# Refining a minibinder against 2''-aminoglycoside nucleotidyltransferase

The target was 2''-aminoglycoside nucleotidyltransferase from Klebsiella pneumoniae.

Target sequence: MDTTQVTLIHKILAAADERNLPLWIGGGWAIDARLGRVTRKHDDIDLTFPGERRGELEAIVEMLGGRVMEELDYGFLAEIGDELLDCEPAWWADEAYEIAEAPQGSCPEAAEGVIAGRPVRCNSWEAIIWDYFYYADEVPPVDWPTKHIESYRLACTSLGAEKVEVLRAAFRSRYAA

Starting binder sequence: VVRRRPASEKGSFRVSPAPVREAVESGDTPRLRRLSRNLGILEELVRALARGDEEYAAALLRN

Predicted structure:
């Protein structure tokens, strides 16, 4: 479970490729992409897009029969059929696209993940884990759904404990002191 | 006007940085202390996972 989301991801990415529009898989699908296997059901599809090219992503959404549902403070939600897309912009910063306030290297140019045999661009382990730190403000970790604890474990194991510790120190320095 | 939605409400994992940024800017010390404690729990979780102590990691998440 399920081939519907995988099919939709591939359709979105194929349409983006036709436009030479880089898109990065984020969130839970980015973890699975980097691991090369589906680890759980996903509630939505998280995408990162070049912020100055938002209109092109919206055109892809409309072409696939969807619509923009809502503006968010960091981006927008869209819907295609029953599937939600959580779309966040990245902006060009010297040598690469970067998600605002995320660790450098958040949007690697190379396709570093795989979804059902297809190489995909996806956000870095550091950017994925950084969102869990924001989530720790929203929801105490003792109250996290099991799926998020499991996904966090997998991401931390993959990045390595030493690098996670450096990343948390950087987050504390910026926000929590 | 830009809406905020918690990750838990919209079913997406993407989380806005704005609440944390605003807490820093407004000097919301109780919230930032809670965040620091919560990051500490995550730190202990990572340390437990790195040494293979799955029982301790589970205990951290129960409390």
């Amino acid at each position: 479970m399920d081939t519907t989301q995988v099919t939709l991801i591939h359709k979105i990415l194929a349409a983006a490729d036709e436009r030479n529009l880089p898109l990065w898989i984020g969130g839970g699908w980015a973890i699975d992409a980097r691991l090369g296997r589906v680890t759980r059901k996903h509630d939505d599809i998280d995408l990162t897009f070049p912020g100055e090219r938002r209109g092109e992503l919206e055109a892809i959404v409309e072409m696939l029969g969807g619509r923009v549902m809502e503006e968010l403070d960091y981006g927008f939600l869209a819907e295609i059929g029953d599937e939600l897309l959580d779309c966040e912009p990245a902006w060009w910063a010297d040598e690469a696209y970067e998600i605002a306030e995320a660790p450098q290297g958040s949007c690697p140019e190379a396709a570093e993940g795989v979804i059902a045999g297809r190489p995909v661009r996806c956000n870095s382990w550091e950017a994925i884990i950084w969102d869990y730190f924001y989530y720790a403000d929203e929801v105490p970790p003792v109250d996290w759904p099991t799926k998020h604890i499991e996904s966090y474990r997998l991401a931390c194991t993959s990045l390595g404990a030493e690098k996670v510790e450096v990343l948390r120190a950087a987050f504390r320095s910026r926000y929590a002191a | 006007v830009v809406r905020r939605r918690p990750a838990s409400e919209k079913g997406s994992f993407r989380v806005s940085p704005a609440p944390v940024r605003e807490a820093v800017e407004s000097g919301d010390t109780p919230r930032l202390r809670r965040l620091s404690r919560n990051l500490g729990i995550l730190e202990e979780l990572v340390r437990a996972l790195a040494r293979g102590d799955e029982e301790y990691a589970a205990a951290l998440l129960r409390n």

All structures, and all verdicts on whether binding rose, fell or held steady, were computed rather than measured.

## The binder's N-terminal loop and second helix

The first variant combined Lys10Glu with Phe13Pro and was predicted to leave binding about the same, so the starting design remained the parent sequence. Lys10 had formed a salt bridge with target Asp86, whereas Glu10 put a negative charge near target Asp44 and Asp86. Pro13 kept the phenylalanine's contacts with target Tyr132 and Tyr135 but not those with Asp131 and His148. New interactions, including a salt bridge from binder Arg4 to target Glu138, may have offset these costs.

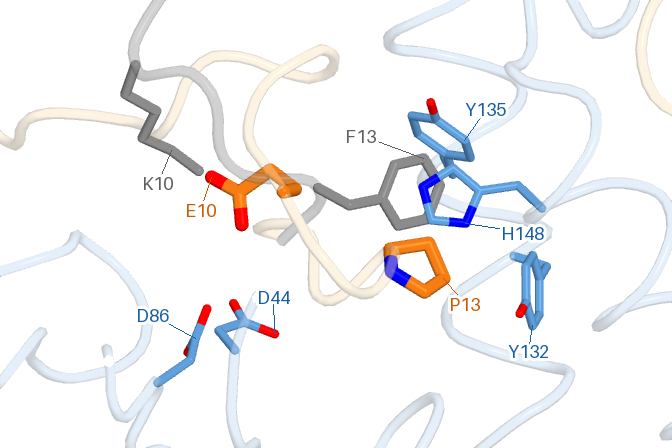
Lys10Glu and Phe13Pro, with old side chains overlaid in gray, new ones in orange, and target Asp44, Asp86, Tyr132, Tyr135 and His148 in blue. Each close-up shows one of several predicted models, with close polar atoms joined by dashes; the text follows the consensus of the predictions, so the two can differ.

Phe13Val, Leu35Arg, Leu39Glu and Val46Asp together were predicted to diminish binding greatly. The binder could no longer be placed reliably on the target. In the parent sequence, Leu35 had rested against target Ala136 and Ala176, Leu39 against target Phe133 and Phe171, and Val46 against target Tyr152 and Cys156. Burying charges on such a nonpolar surface is costly, which probably contributed to the loss.

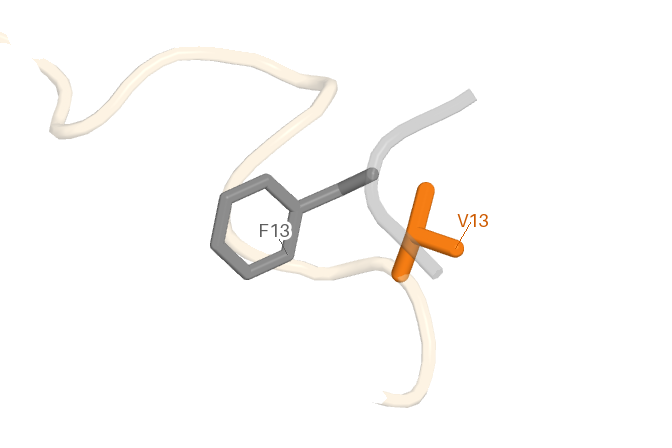
Phe13Val, with the parent binder superimposed on the variant's pose.

A variant carrying Gly11Asn, Asn38Val, Leu39Gln and Val46Ile was far inferior by the score. It gave no trustworthy bound structure, so only the old contacts offered clues. Valine has no side-chain group to reproduce the hydrogen bond from Asn38 to the backbone of target Ala136, and glutamine is a polar substitute for a leucine lying among aromatic rings. Either could have mattered.

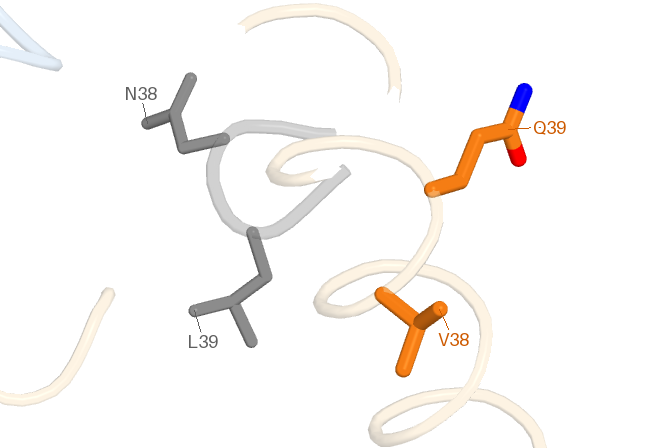
Leu39Gln and Asn38Val, with the parent binder overlaid on the new pose.

Lys10Tyr, Phe13Tyr, Leu35Gly and Asn38Tyr were expected to reduce affinity sharply. Again, the binding geometry was uncertain. Glycine removed the side chain that had met target Ala136, Asp137 and Ala176, and it also tends to weaken helices. A tyrosine at binder position 38 may have been too bulky beside target Pro141, although the four effects could not be separated.

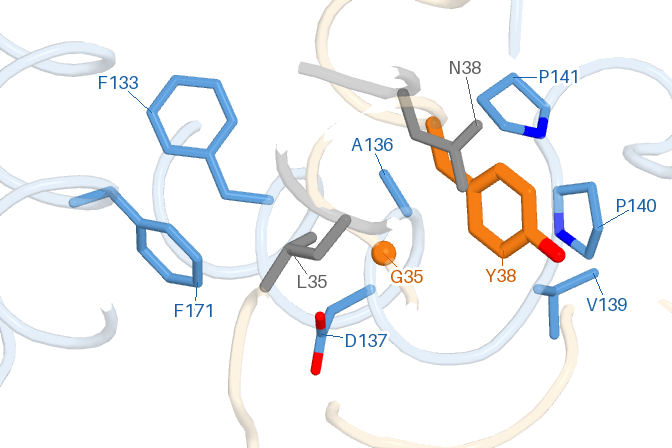
Asn38Tyr and Leu35Gly, with target Phe133, Ala136, Asp137, Pro141 and Phe171.

The replacements Ala7Asp, Phe13Pro, Val15Ile and Arg51Lys were predicted to roughly preserve binding and were not adopted. Binder position 7 lost its backbone hydrogen bond to target Glu138, and Pro13 now lay against target Asp44 and Asp86. Ile15 touched target Tyr134 and Tyr135 just as valine had, while neither residue at position 51 engaged the target consistently. The loop seemed able to rearrange at little cost.

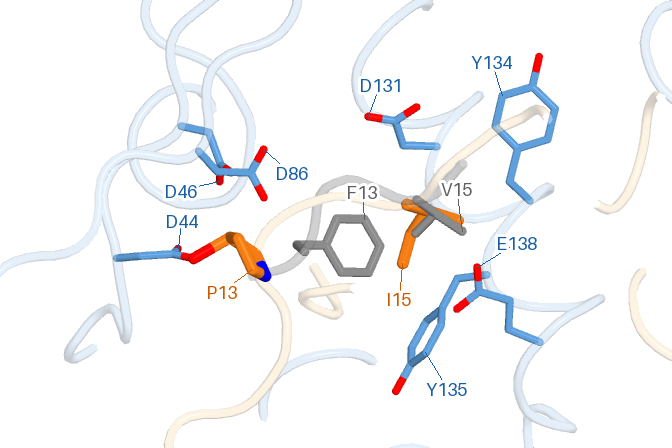
Phe13Pro and Val15Ile, with target Asp44, Asp86, Tyr134 and Tyr135.

Val2Thr, Phe13Pro, Arg47Asp and Asn63Leu were predicted to destabilize the complex. The binder shifted, and its residue 2 left target Leu72 and Asp73 for Tyr134. Reversing the charge at position 47 removed a salt bridge to target Glu165, while residue 63 still only grazed target Val142. Because Pro13 had been tolerated twice, the replacements at positions 2 and 47 were the likelier causes.

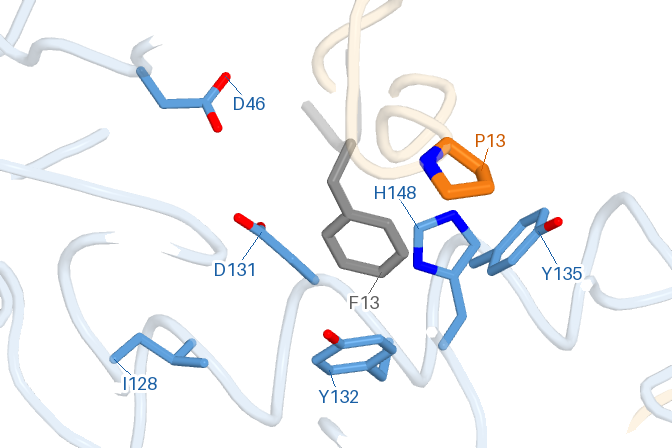
Phe13Pro, with target Asp131, Tyr132, Tyr135 and His148.

Pairing Arg14Ser with Leu42Met was expected to reduce affinity severely. No dependable model of the complex emerged. Arg14 had reached among target Asp46, Asp86 and Glu88, forming a salt bridge with the last and hydrogen bonds with target Thr48, Asn123 and the Leu47 backbone. Serine lacks both the length and the charge for this acidic site. That was a plausible explanation, but altered packing at position 42, beside target Trp144 and Tyr152, could also have contributed.

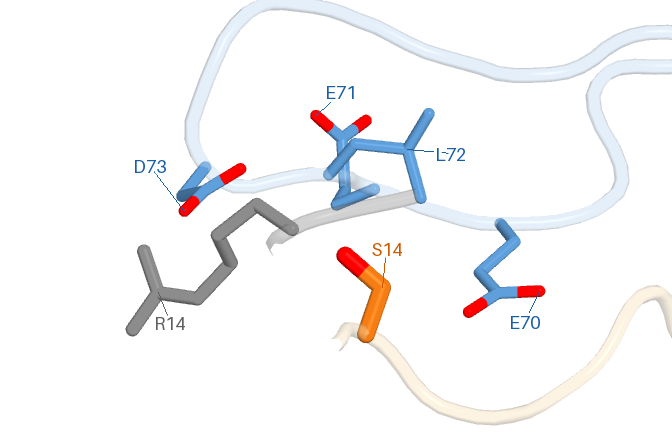
Arg14Ser in an overlay of the parent binder on the new pose, with target Glu70, Glu71, Leu72 and Asp73.

The variant with Arg5Lys and Ser36Ile was inferior by the score. Lys5 exchanged the arginine's salt bridge to target Glu70 for bridges to Asp46 and Asp86, and binder Glu9 came close to the similarly charged target Asp43. Ile36 lay against target Arg172 and Ala176 but lacked the backbone hydrogen bond that Ser36 had made to that arginine. Repulsion in the rearranged loop or the missing bond may have outweighed the new contacts.

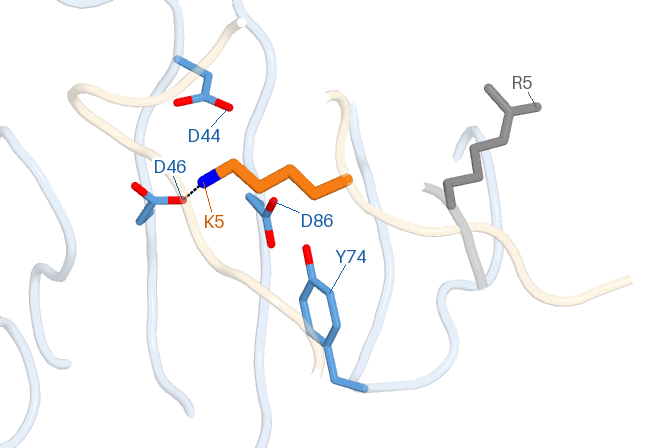
Arg5Lys, with the parent binder overlaid and target Asp44, Asp46, Tyr74 and Asp86 drawn.

## Around target Asp137, Glu88 and Asp73

Lys10Ser and Arg31His were predicted to boost binding, and this variant became the parent sequence. Ser10 made no lasting contact, giving up the lysine's interactions with target Leu72, Tyr74, Leu77 and Asp86. His31 replaced a salt bridge to target Asp137 with a hydrogen bond and close packing. Elsewhere, binder Val15 reached target Glu138, and binder Leu61 reached target Val142. The compact histidine may have fitted better, but the contacts did not clearly explain the gain.

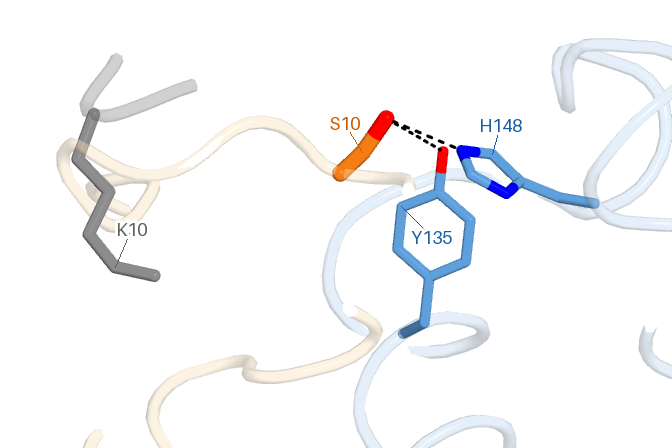
Lys10Ser, with the earlier binder superimposed and target Tyr135 and His148 drawn.

Ser16Asp, Pro17Lys, Ala18Arg and Leu49Tyr were expected to enhance affinity, and all four were carried forward. Lys17 kept the proline's contact with target Tyr134 while adding a salt bridge to target Glu88 and a hydrogen bond to the Ala100 backbone. Arg18 formed a salt bridge with target Asp73, which alanine had hardly reached. Tyr49, like leucine, leaned on target Arg153. The new positive charges probably suited this acidic surface well enough to compensate for Asp16, which lost the serine's hydrogen bond to target Asp73 and set a like charge beside it.

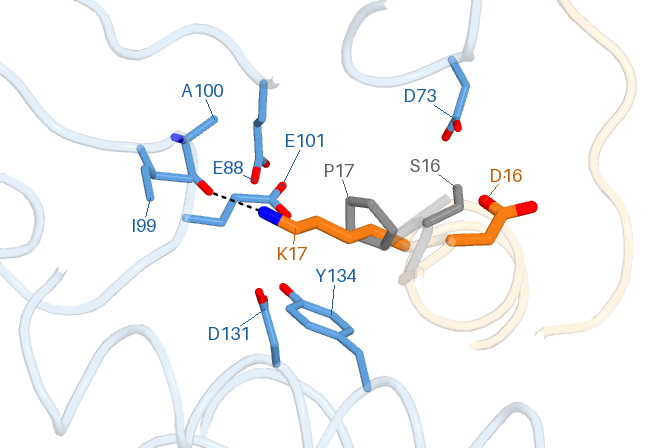
Pro17Lys and Ser16Asp, with target Asp73, Glu88, Ala100 and Tyr134.

On this new parent sequence, Val2Ser and Val15Ile were predicted to diminish binding. Val2 had been lying against target Glu71 and Leu72, and the smaller, polar serine found no stable partner. Ile15 retained contact with target Asp131 and Tyr134 and added Tyr135. Since Ile15 had earlier appeared in a neutral variant and Thr2 in an inferior one, losing Val2 was the more likely cause.

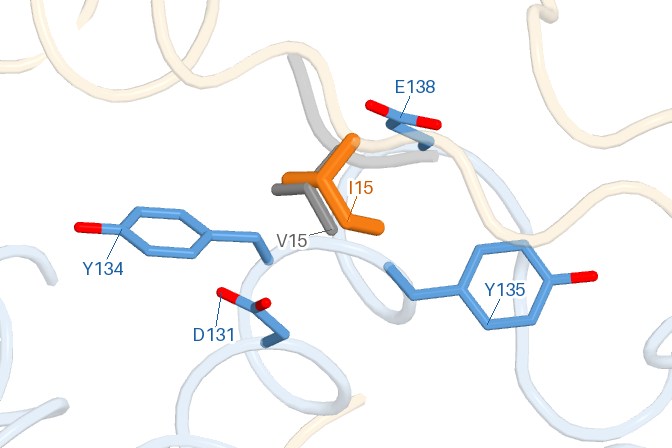
Val15Ile, with target Asp131, Tyr134, Tyr135 and Glu138.

## The surface around target Pro141

Arg21Gln with Leu42Trp was predicted to destabilize the complex greatly. The variant's position on the target could not be established. Leu42 had nestled among target Phe133, Ala136, Pro141, Trp144 and Tyr152, where tryptophan may not have fitted. Together with the earlier methionine variant, this suggested a preference for leucine's shape. Neither replacement was tested alone, however, and here Gln21 also removed the charge that had paired with target Glu101.

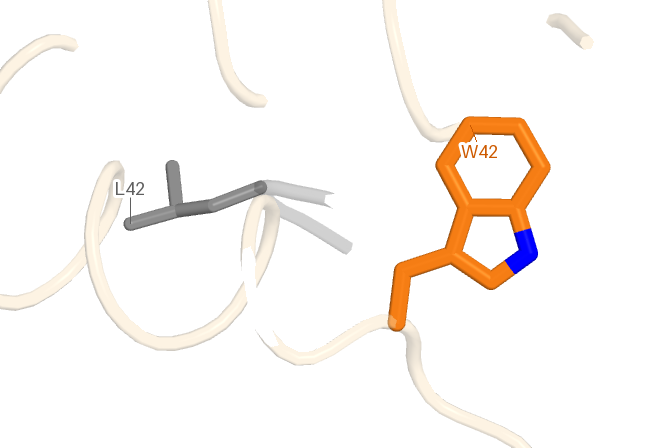
Leu42Trp, with the parent binder laid over the variant's pose.

Glu9Pro, Asn38Gln, Arg47Asp and Ala50Gly gave a variant that was far inferior by the score. Pro9, like the glutamate, had no regular partner. Gln38 stayed against target Ala136, Pro140 and Pro141 but lost the hydrogen bond to the Ala136 backbone. Asp47 again forfeited the salt bridge to target Glu165. That loss, perhaps compounded by a glycine loosening the second helix, offered a reasonable explanation.

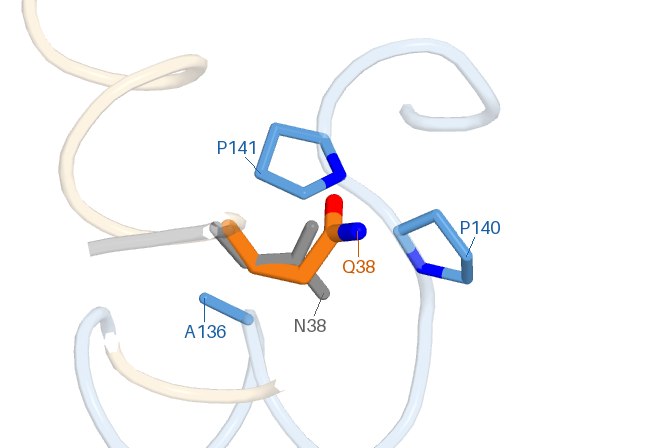
Asn38Gln, with target Ala136, Pro140 and Pro141.

When Glu9Pro and Asn38Gln were combined with Phe13Pro and Val24Ala, affinity was expected to stay about level, and the parent sequence was retained. Pro13 sat against target Tyr132 and Tyr135, and Ala24 still reached target Tyr175. Gln38 again lacked the asparagine's hydrogen bond, while binder Ser10 gained hydrogen bonds to target Asp44 and Asp86. The tolerance of Pro9 and Gln38 here pointed toward Asp47 or Gly50 as the previous variant's problem.

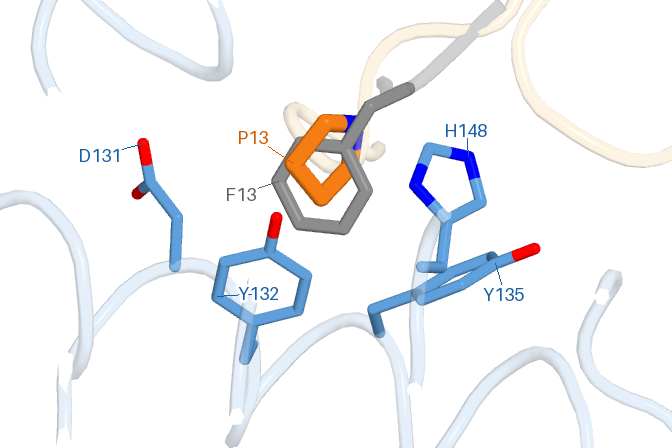
Phe13Pro, shown with target Asp131, Tyr132, Tyr135 and His148.

Glu9Pro, Asn38Gln, Gly40Asp and Ala50Gly were predicted to diminish binding. Asp40 gained a salt bridge to target Arg172, but the binder moved, and its Ile41, Leu42 and Val46 lost contact with target Pro141, Phe133 and Cys156, respectively. Ala50 had only brushed the target, yet both variants with glycine there fared poorly. The alanine may have mattered mainly by keeping the helix in shape.

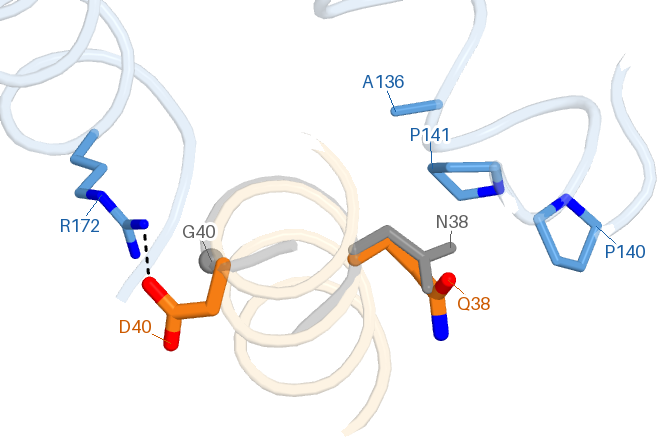
Asn38Gln and Gly40Asp, with target Ala136, Pro140, Pro141 and Arg172.

## Charged and aromatic contacts across the interface

Lys17Pro, Arg18Ala, Arg37Glu and Tyr49Leu were expected to reduce affinity substantially. Three of these restored starting residues while leaving Asp16 in place. The salt bridges from positions 17 and 18 to target Glu88 and Asp73 disappeared, as did the one from binder Arg21 to target Glu101. Leu49 only skimmed target Ile149 and Arg153, and residue 37 had no steady partner in either form. The result supported the inference that positive charge on the first helix was valuable.

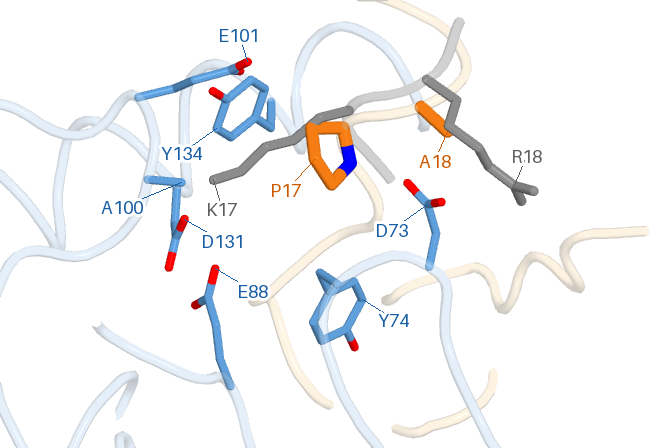
Lys17Pro and Arg18Ala, with target Asp73, Tyr74, Glu88, Glu101 and Tyr134.

Glu9Pro, Phe13Pro, Gly40Asp and Ala57Arg were predicted to stabilize the complex slightly, and they entered the parent sequence. Pro9 settled against target Leu72 and Leu77, giving a previously idle position a nonpolar contact. Pro13 kept contact with target Tyr132 and Tyr135, Asp40 paired with target Arg172, and Arg57 made no persistent contact. The additions at positions 9 and 40 may have supplied the small gain, this time with Ala50 and Asn38 intact.

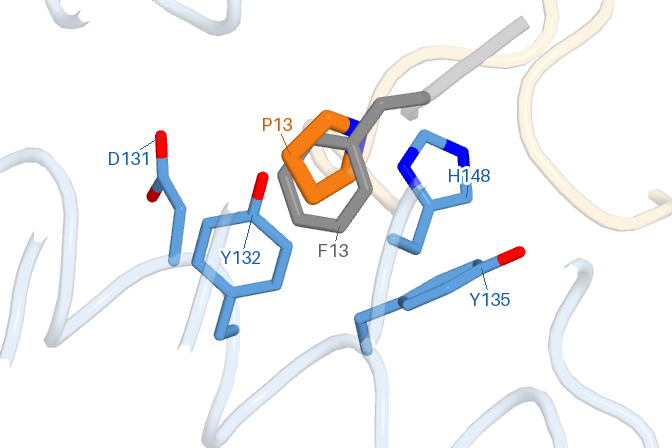
Phe13Pro and the target's Asp131, Tyr132, Tyr135 and His148.

Asn38Gln with Asn63Leu was about equivalent by the score and was not kept. Gln38 traded the hydrogen bond to the backbone of target Ala136 for added contact with target Pro140, apparently an even exchange. Residue 63 remained at the fringe of the interface, near target Val142.

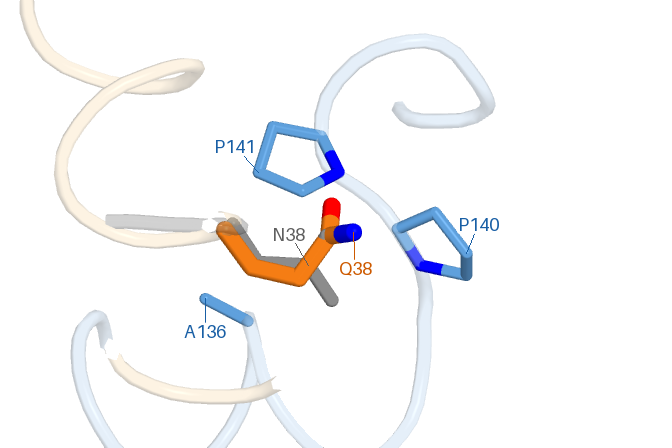
Asn38Gln, shown with target Ala136, Pro140 and Pro141.

## What the target wants from a binder

The best design overall carried Glu9Pro, Lys10Ser, Phe13Pro, Ser16Asp, Pro17Lys, Ala18Arg, Arg31His, Gly40Asp, Leu49Tyr and Ala57Arg. It was far superior to the starting design by the score, and its interface was predicted with confidence.

Final binder sequence: VVRRRPASPSGSPRVDKRPVREAVESGDTPHLRRLSRNLDILEELVRAYARGDEEYRAALLRN

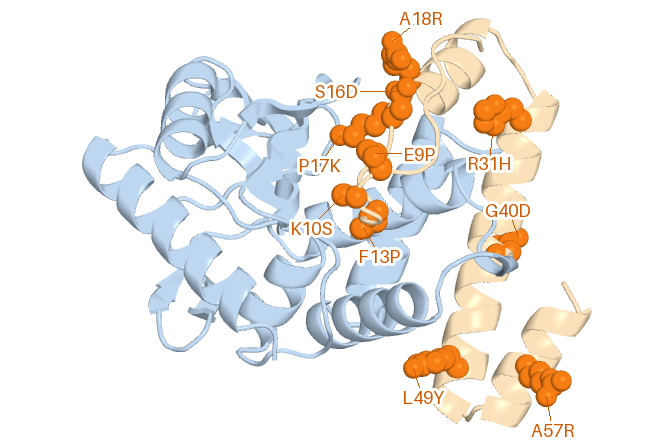
The final complex, with the target in pale blue, the binder in pale orange and side chains that differ from the start as orange spheres.

Because replacements always came in groups, the preferences of individual positions are inferences. The predictions favor long, positively charged side chains facing the target's acidic surface: binder Arg14 among target Asp46, Asp86 and Glu88, and binder Lys17, Arg18 and Arg21 opposite target Glu88, Asp73 and Glu101. In the binder's loop, compact nonpolar residues suffice, with Pro9 on target Leu72 and Leu77, and Pro13 and Val15 on the target's Tyr132, Tyr134 and Tyr135. Binder Ser10 and His31 supply hydrogen bonds to target aspartates.

Along the second helix, the predictions favor a hydrophobic face of binder Leu35, Leu39, Leu42, Val46 and Tyr49, covering target Phe133, Pro141, Trp144, Ile149, Tyr152 and Phe171. Its edges suit an amide side chain at position 38 and acidic residues at 40 and 43, the latter two pairing with target Arg172 and Arg168.

The predictions disfavor variants that put charged or polar residues into that hydrophobic face, replace Leu42, shorten Arg14 or strip positive charge from the first helix. Glycine at binder position 35 or 50, aspartate at 47 and a small polar residue at 2 also accompanied predicted losses and are best avoided, even though positions 2, 47 and 50 were not among the final design's main contacts.